# A nanobody against a bacterial plasmid stabilization protein

The surface this nanobody covers runs along the target's N-terminal strand, across two helices and onto a strand near the C-terminus. The target, a bacterial plasmid stabilization protein, mixes hydrophobic and charged side chains there.

Target sequence: MYKVFPHKKAVKYYESLDDKTARRINKAIDAISRNPLEGLHIKRLRGTHGGKYRYAVGDLRIVYRVNSEEKTVLIEAIGPRGDIYK

Starting nanobody: QVQLVESGGGVVQAGGSLRLSCAASGSNFSIEFSAWYRQAPGNVRRLVAAILVSFRLINYEDSVRGRFTISRDNAENTVSLQMNSLKPEDTAIYYCNVHGDYDDDGNYDDSWGQGTQVTVSS

Backbone model:
Amino acid sequence: MYKVFPHKKAVKYYESLDDKTARRINKAIDAISRNPLEGLHIKRLRGTHGGKYRYAVGDLRIVYRVNSEEKTVLIEAIGPRGDIYK
Amino acid sequence: QVQLVESGGGVVQAGGSLRLSCAASGSNFSIEFSAWYRQAPGNVRRLVAAILVSFRLINYEDSVRGRFTISRDNAENTVSLQMNSLKPEDTAIYYCNVHGDYDDDGNYDDSWGQGTQVTVSS
Repeated sequence: MYKVFPHKKAVKYYESLDDKTARRINKAIDAISRNPLEGLHIKRLRGTHGGKYRYAVGDLRIVYRVNSEEKTVLIEAIGPRGDIYK
Repeated sequence: QVQLVESGGGVVQAGGSLRLSCAASGSNFSIEFSAWYRQAPGNVRRLVAAILVSFRLINYEDSVRGRFTISRDNAENTVSLQMNSLKPEDTAIYYCNVHGDYDDDGNYDDSWGQGTQVTVSS
């Protein structure tokens, strides 16, 4: 199981969500903590976002980095897929 | 700076129970993450159980799920680990860890206890 560190902006976005959507994000974060490197909803990002991953939750994305040696996931952002890379 | 005082470790027979406690005190530090780690001899420190406060999320390593319960008491500012149905493989040094979220610069403060030994005899 990976330790999860959220960025303040990811927490702030999460706090703006309704309860149903927040519960879907919680399930996604639990899944990421157990296996952050592969899964149906996971893609490794390329280009200027190289070294990052995203987890898809409907129209939302969770963008994160993984330190496999420290077993740590850094949640950088949560947001709509059109806006998440701003 | 947050200071942590751990208690509750010791020696117990297999199948027994222990309750670890971690009291946090010190500066006005917002806690986002509370956790227990363990380190068996010759192994790396591994996450056992965690609370992610803002996400209201509690996670357990698979080997302890259903036997261990992490809890937090905001009024007494403590994090506890109730360990039931203990096995010899649960023998380790247990560490309490707390911290806030990381900021725009990627910095965060965390605090670790000094560790408490749990020994489960067969």

None of these binders has been made or assayed, and all structures and outcomes are computed predictions. Numbering is sequential along each chain and follows no antibody scheme. Every edit is in the binder, and each design is compared with the working design, the best one up to that point.

## The N-terminal strand and the surface beside it

What happens when F33V and Y102W are made together? F33, in CDR1, lies against target K3, while Y102, in CDR3, contacts target F5, P6, H7 and L74.

The pair ranks higher and becomes the working design. V33 touches both K3 and F5. W102 keeps the tyrosine's partners, adds target E76, and forms hydrogen bonds with the target backbone at F5, P6 and K8. The broader ring plausibly suits this strand, but neither edit is tried alone, so the credit cannot be divided.

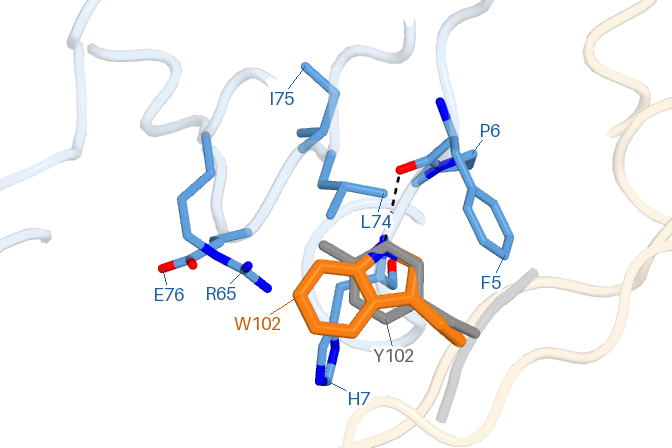
Y102W is shown by target F5, P6, H7, L74 and E76, with the old side chain gray, the new one orange and target residues blue. The close-ups each come from a single predicted structure, whose polar contacts are dashed; the text goes by what most predictions agree on, which may be fewer bonds.

How does F55L fare in CDR2? F55 sits among target P6, V11, Y14, I29 and I78, and its backbone hydrogen-bonds to Y14 and N26.

The edit is predicted to impair binding and is dropped. L55 keeps both hydrogen bonds but packs only against P6 and Y14. Leucine is hydrophobic too, yet probably too small to span this pocket.

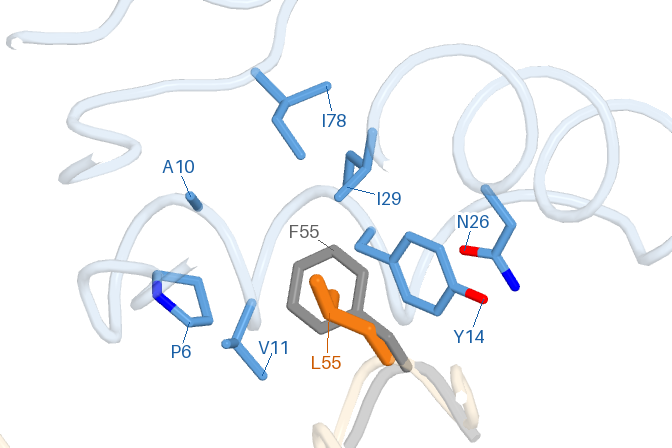
F55L is shown among target P6, V11, Y14, N26, I29 and I78.

What does H99S do in CDR3? The histidine rests against target K3 and F5 and hydrogen-bonds to K3.

This design ranks higher, so S99 is carried forward. Serine retains the hydrogen bond and the F5 contact, giving up only the packing against K3. A small polar group may serve the lysine with less crowding, though the contacts alone do not explain the gain.

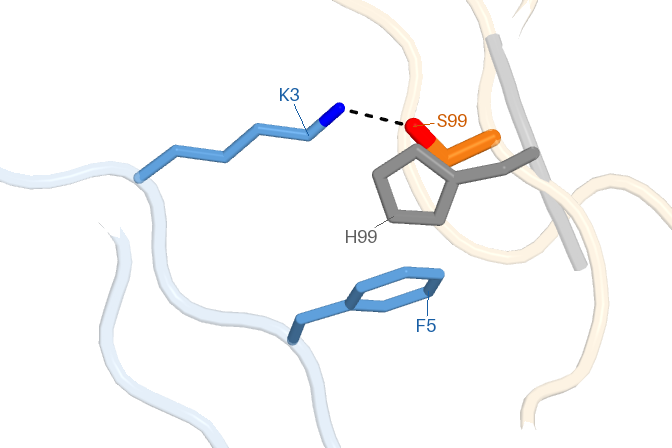
H99S is shown beside target K3 and F5.

## CDR2 against the helices

What does F55L do with S99 in place? The phenylalanine has the same five packing partners and two backbone hydrogen bonds as before.

The design ranks lower and is set aside. L55 reaches target P6, V11 and Y14 but misses I29 and I78, and both hydrogen bonds disappear. A new salt bridge between binder R65 and target D30 apparently cannot compensate.

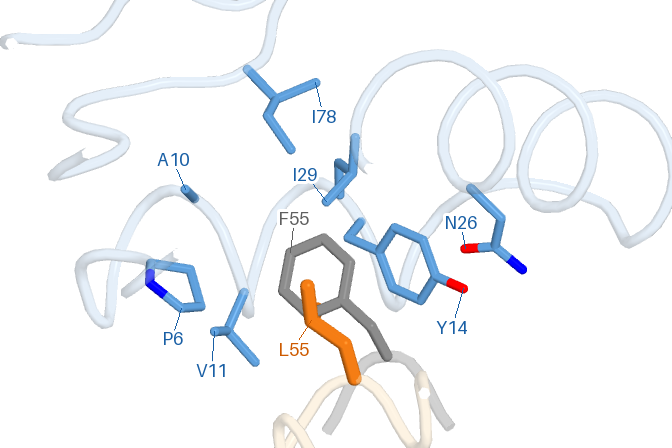
F55L is shown with target P6, V11, Y14, N26, I29 and I78.

What about F55V, which puts a short, branched side chain where the ring links target P6 and I78 with the two helices?

Predicted binding is greatly impaired, and F55 stays. Valine preserves the backbone bonds to target Y14 and N26 but packs against Y14 alone. Those bonds seem insufficient when so much of the pocket is left empty.

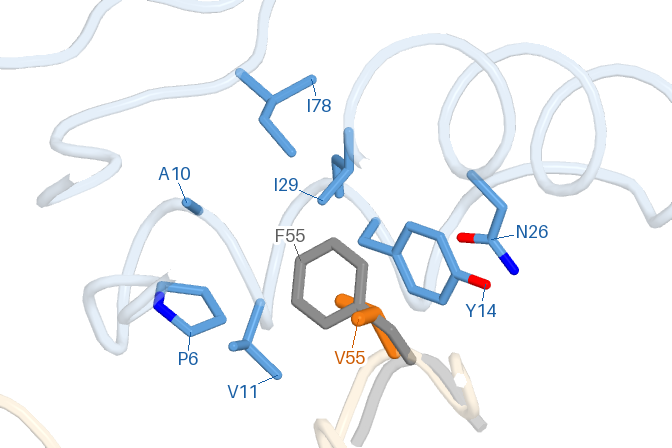
F55V is shown among target P6, V11, Y14, N26, I29 and I78.

How does S54I play out next door? The serine only grazes target V11, Y14 and E15, all on one helix.

It ranks far lower and is discarded. I54 packs against all three, but binder F55 loses its contact with V11 and its hydrogen bond to Y14. The added bulk likely nudges the loop out of position, so that new contacts come at a neighbour's expense.

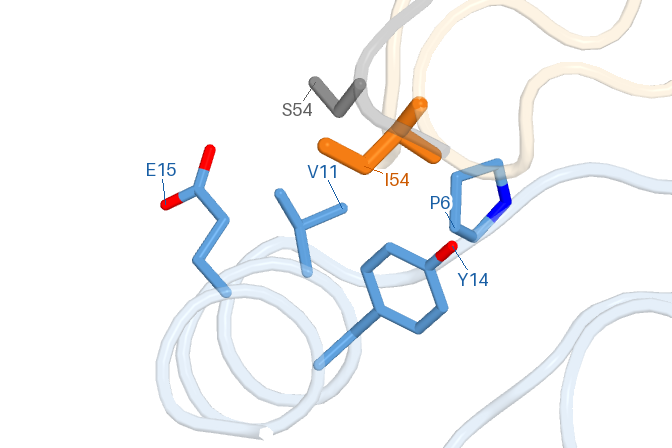
S54I is shown against target V11, Y14 and E15.

## CDR3, CDR1 and position 55

What follows from D104Y in CDR3? In the working design, the aspartate hydrogen-bonds to target H7.

The edit is predicted to improve binding and joins the working design. Y104 lies against target H7 and E76 and hydrogen-bonds to K9, while binder Y108 gains a contact with target L74. Tyrosine offers a broad face as well as a polar tip, and it removes a negative charge near E76; either could help. The gain comes despite binder R46 approaching the like-charged target K71.

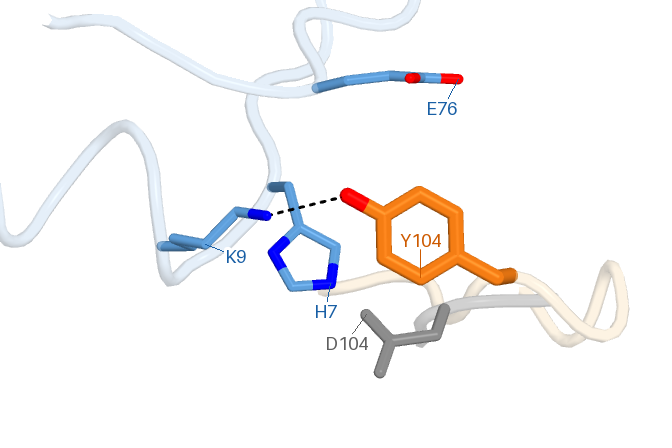
D104Y is shown beside target H7, K9 and E76.

What if E32D and F55L are combined? E32, in CDR1, lies across target P6 and V11, both of which F55 also touches from its pocket.

Together they rank far lower, and neither is kept. D32 scarcely reaches P6. L55 holds only target P6 and Y14, with one backbone bond to Y14. Both side chains lose V11, which suggests thinner coverage of that helix, though this design cannot separate their effects.

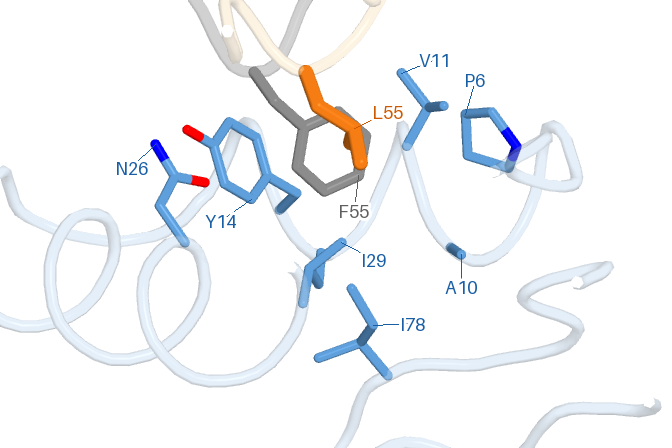
F55L is shown with target P6, V11, Y14, N26, I29 and I78.

How does F55L fare alongside D101L? F55 occupies its usual pocket, and D101, in CDR3, rests against target K8.

The combination is predicted to impair binding severely and is rejected. L55 again packs against just target P6 and Y14. L101 touches P6 as well as K8, but binder W102 loses its packing on target F5 and P6 and its hydrogen bond to the F5 backbone. Two parts of the interface appear to be disturbed at once.

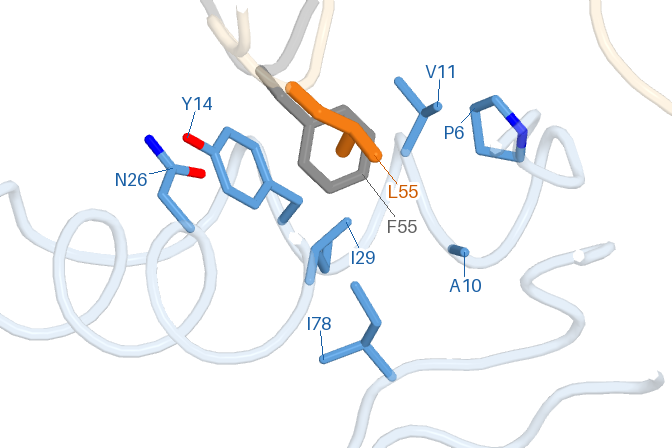
F55L is shown among target P6, V11, Y14, N26, I29 and I78.

What does F55L do alone, now that Y104 is present? The ring it replaces still contacts target P6, V11, Y14, I29 and I78.

This design ranks far lower, leaving the working design unchanged. L55 loses I29, I78 and both backbone hydrogen bonds, and binder Y104 no longer bonds to target K9. Other contacts vary between the leucine models, but none reaches I29 or I78, making that the likeliest common cause.

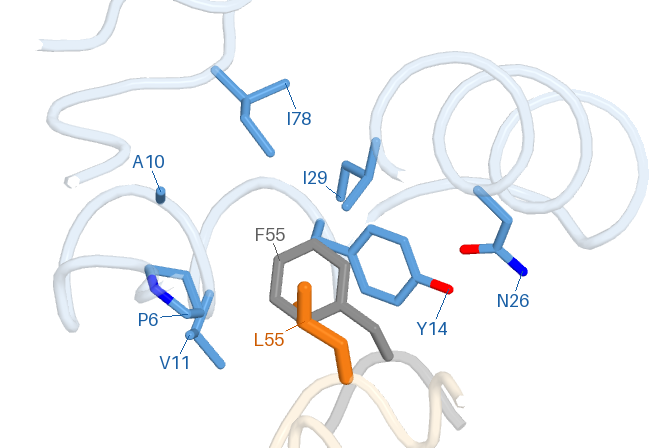
F55L is shown with target P6, V11, Y14, N26, I29 and I78.

And E32D by itself? It keeps the charge but takes one methylene out of a side chain that packs against target P6 and V11.

Predicted binding suffers badly, so E32 remains. D32 touches target F5 in place of its former partners. In CDR3, W102 loses its bond to the F5 backbone, and D101 and Y104 come away from target K8 and E76, respectively. Glutamate's length therefore seems to matter, perhaps also in supporting the neighbouring loop.

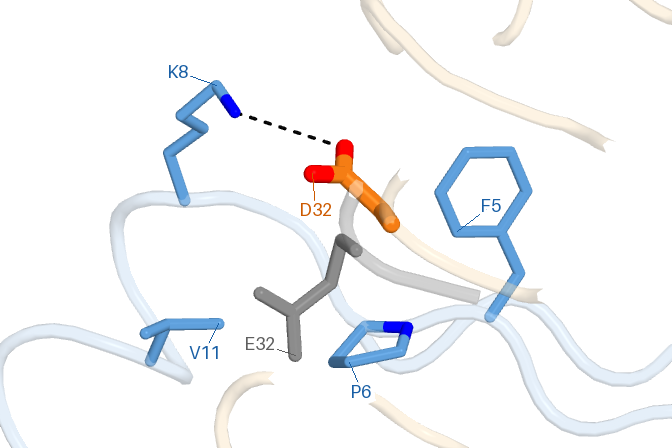
E32D is shown near target F5, P6, K8 and V11.

## Around the pocket in CDR2 and CDR3

What does the polar edit S54N do where serine just brushes target V11, Y14 and E15?

The design ranks far lower and is not retained. N54 packs against V11, while binder E32 loses target P6 and binder Y108 loses target L74. A few contacts form elsewhere, so the size of the drop is not well explained. With both a polar and a hydrophobic replacement faring poorly, limited room is a reasonable guess.

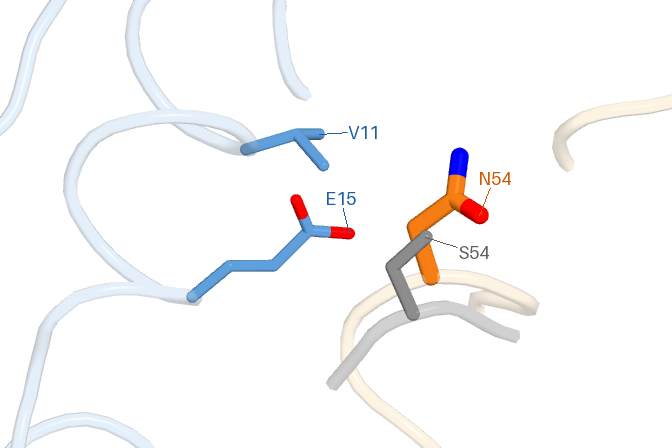
S54N is shown beside target V11 and E15.

How do F55L and L57A behave together in CDR2? L57 lies on target N26 and I29, sharing I29 with the F55 ring.

The pair is predicted to impair binding and is dropped. A57 touches only N26, and L55 only target P6, V11 and Y14. Neither now covers I29, which probably costs hydrophobic burial. The drop is milder than for F55L alone on this working design, for no reason evident in the contacts.

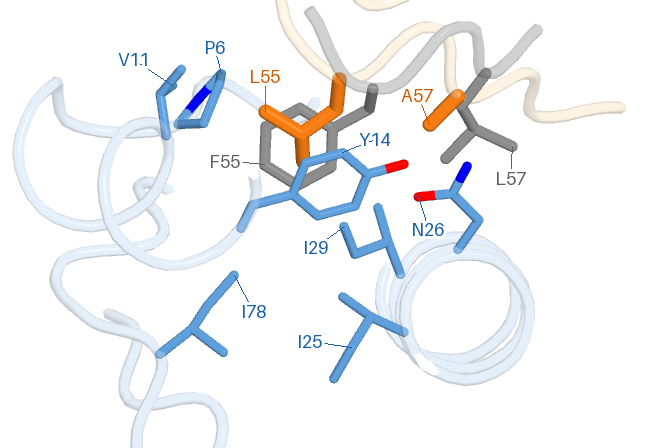
F55L and L57A are shown with target P6, V11, Y14, N26, I29 and I78.

What about L57A alone, trimming the side chain on target N26 and I29 while F55 stays in place?

It ranks lower, and the leucine stays. Alanine keeps N26 but falls short of I29, and binder Y104 also loses target K9 and E76. This helix seems to reward a hydrophobic side chain with more reach.

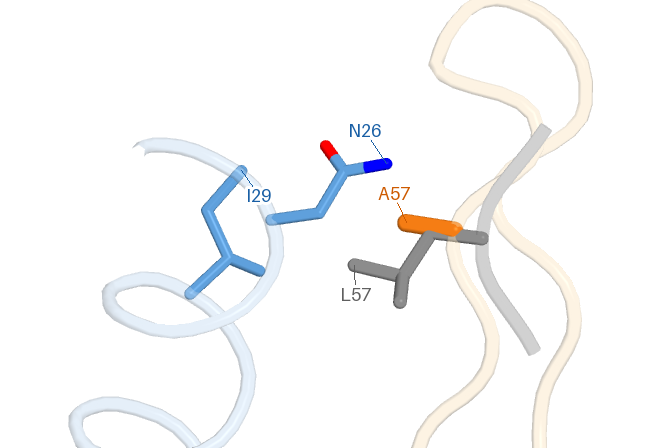
L57A is shown against target N26 and I29.

Does L52I make a difference? This CDR2 leucine packs against target V4 on the N-terminal strand.

The ranking is essentially unchanged, and the working design keeps L52. Isoleucine holds V4 and adds target P6, while binder D101 and Y104 lose target K8 and K9, respectively. The gains and losses may cancel, and either aliphatic shape appears acceptable.

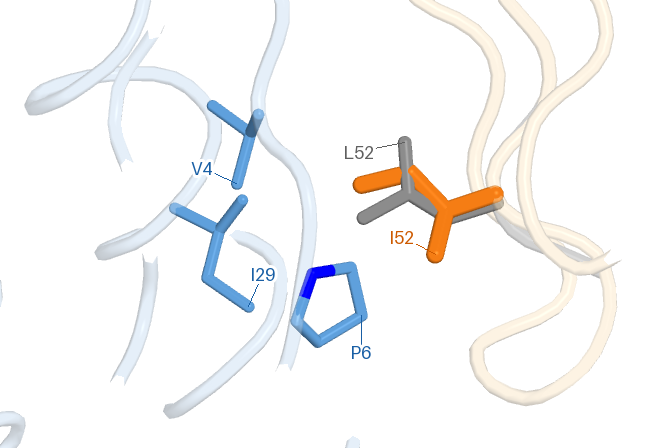
L52I is shown near target V4, P6 and I29.

What does D101L do alone, replacing the acidic side chain that rests against target K8?

It is predicted to impair binding and is left out. L101 contacts both P6 and K8, but binder W102 loses target I75 and its bond to the F5 backbone, a bond missing from both L101 designs. Leucine may unsettle the tryptophan, and it also removes a charge complementary to the lysine.

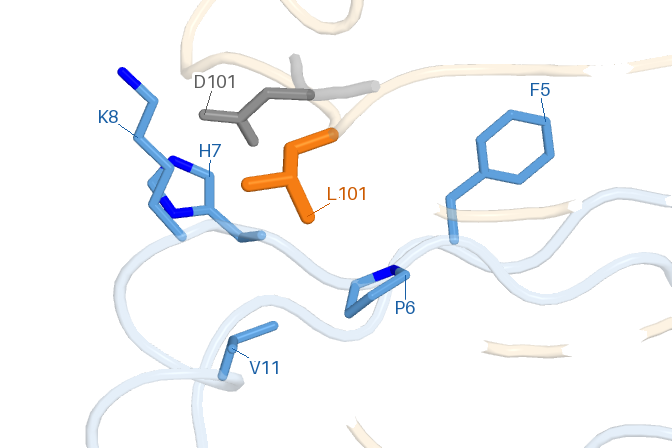
D101L is shown with target F5, P6, H7, K8 and V11.

## The whole interface

The best design overall carries F33V, H99S, Y102W and D104Y. It ranks far higher than the starting nanobody, and its interface is predicted with confidence.

Final nanobody: QVQLVESGGGVVQAGGSLRLSCAASGSNFSIEVSAWYRQAPGNVRRLVAAILVSFRLINYEDSVRGRFTISRDNAENTVSLQMNSLKPEDTAIYYCNVSGDWDYDGNYDDSWGQGTQVTVSS

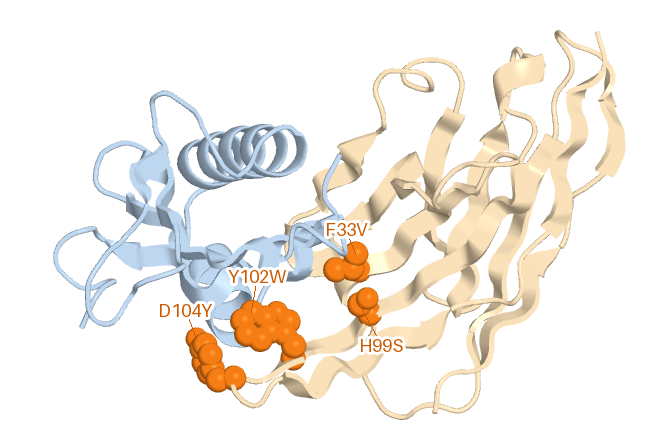
The final complex is shown with the target pale blue, the binder pale orange and the side chains that differ from the start as orange spheres.

## What this target wants from a binder

The predictions favor aromatic side chains at the main contact points. Binder F55 fills the pocket formed by target P6, V11, Y14, I29 and I78. Binder W102 covers target F5 to H7 and L74 to E76, with Y104 alongside on H7, K9 and E76. Near target K3 and F5, they favor a small polar S99 and accommodate V33, although V33 and W102 are only ever introduced together.

Around these, the models prefer binder E32 for its reach to target P6 and V11, L57 for its cover of target I29, and acidic D101 beside target K8. Binder position 52 takes leucine or isoleucine about equally well.

The edits to avoid, according to the predictions, are smaller side chains at binder positions 32, 55 and 57, larger ones at 54, and leucine at 101. An added contact is no assurance of better predicted binding, especially when it loosens the hold of F55 or W102.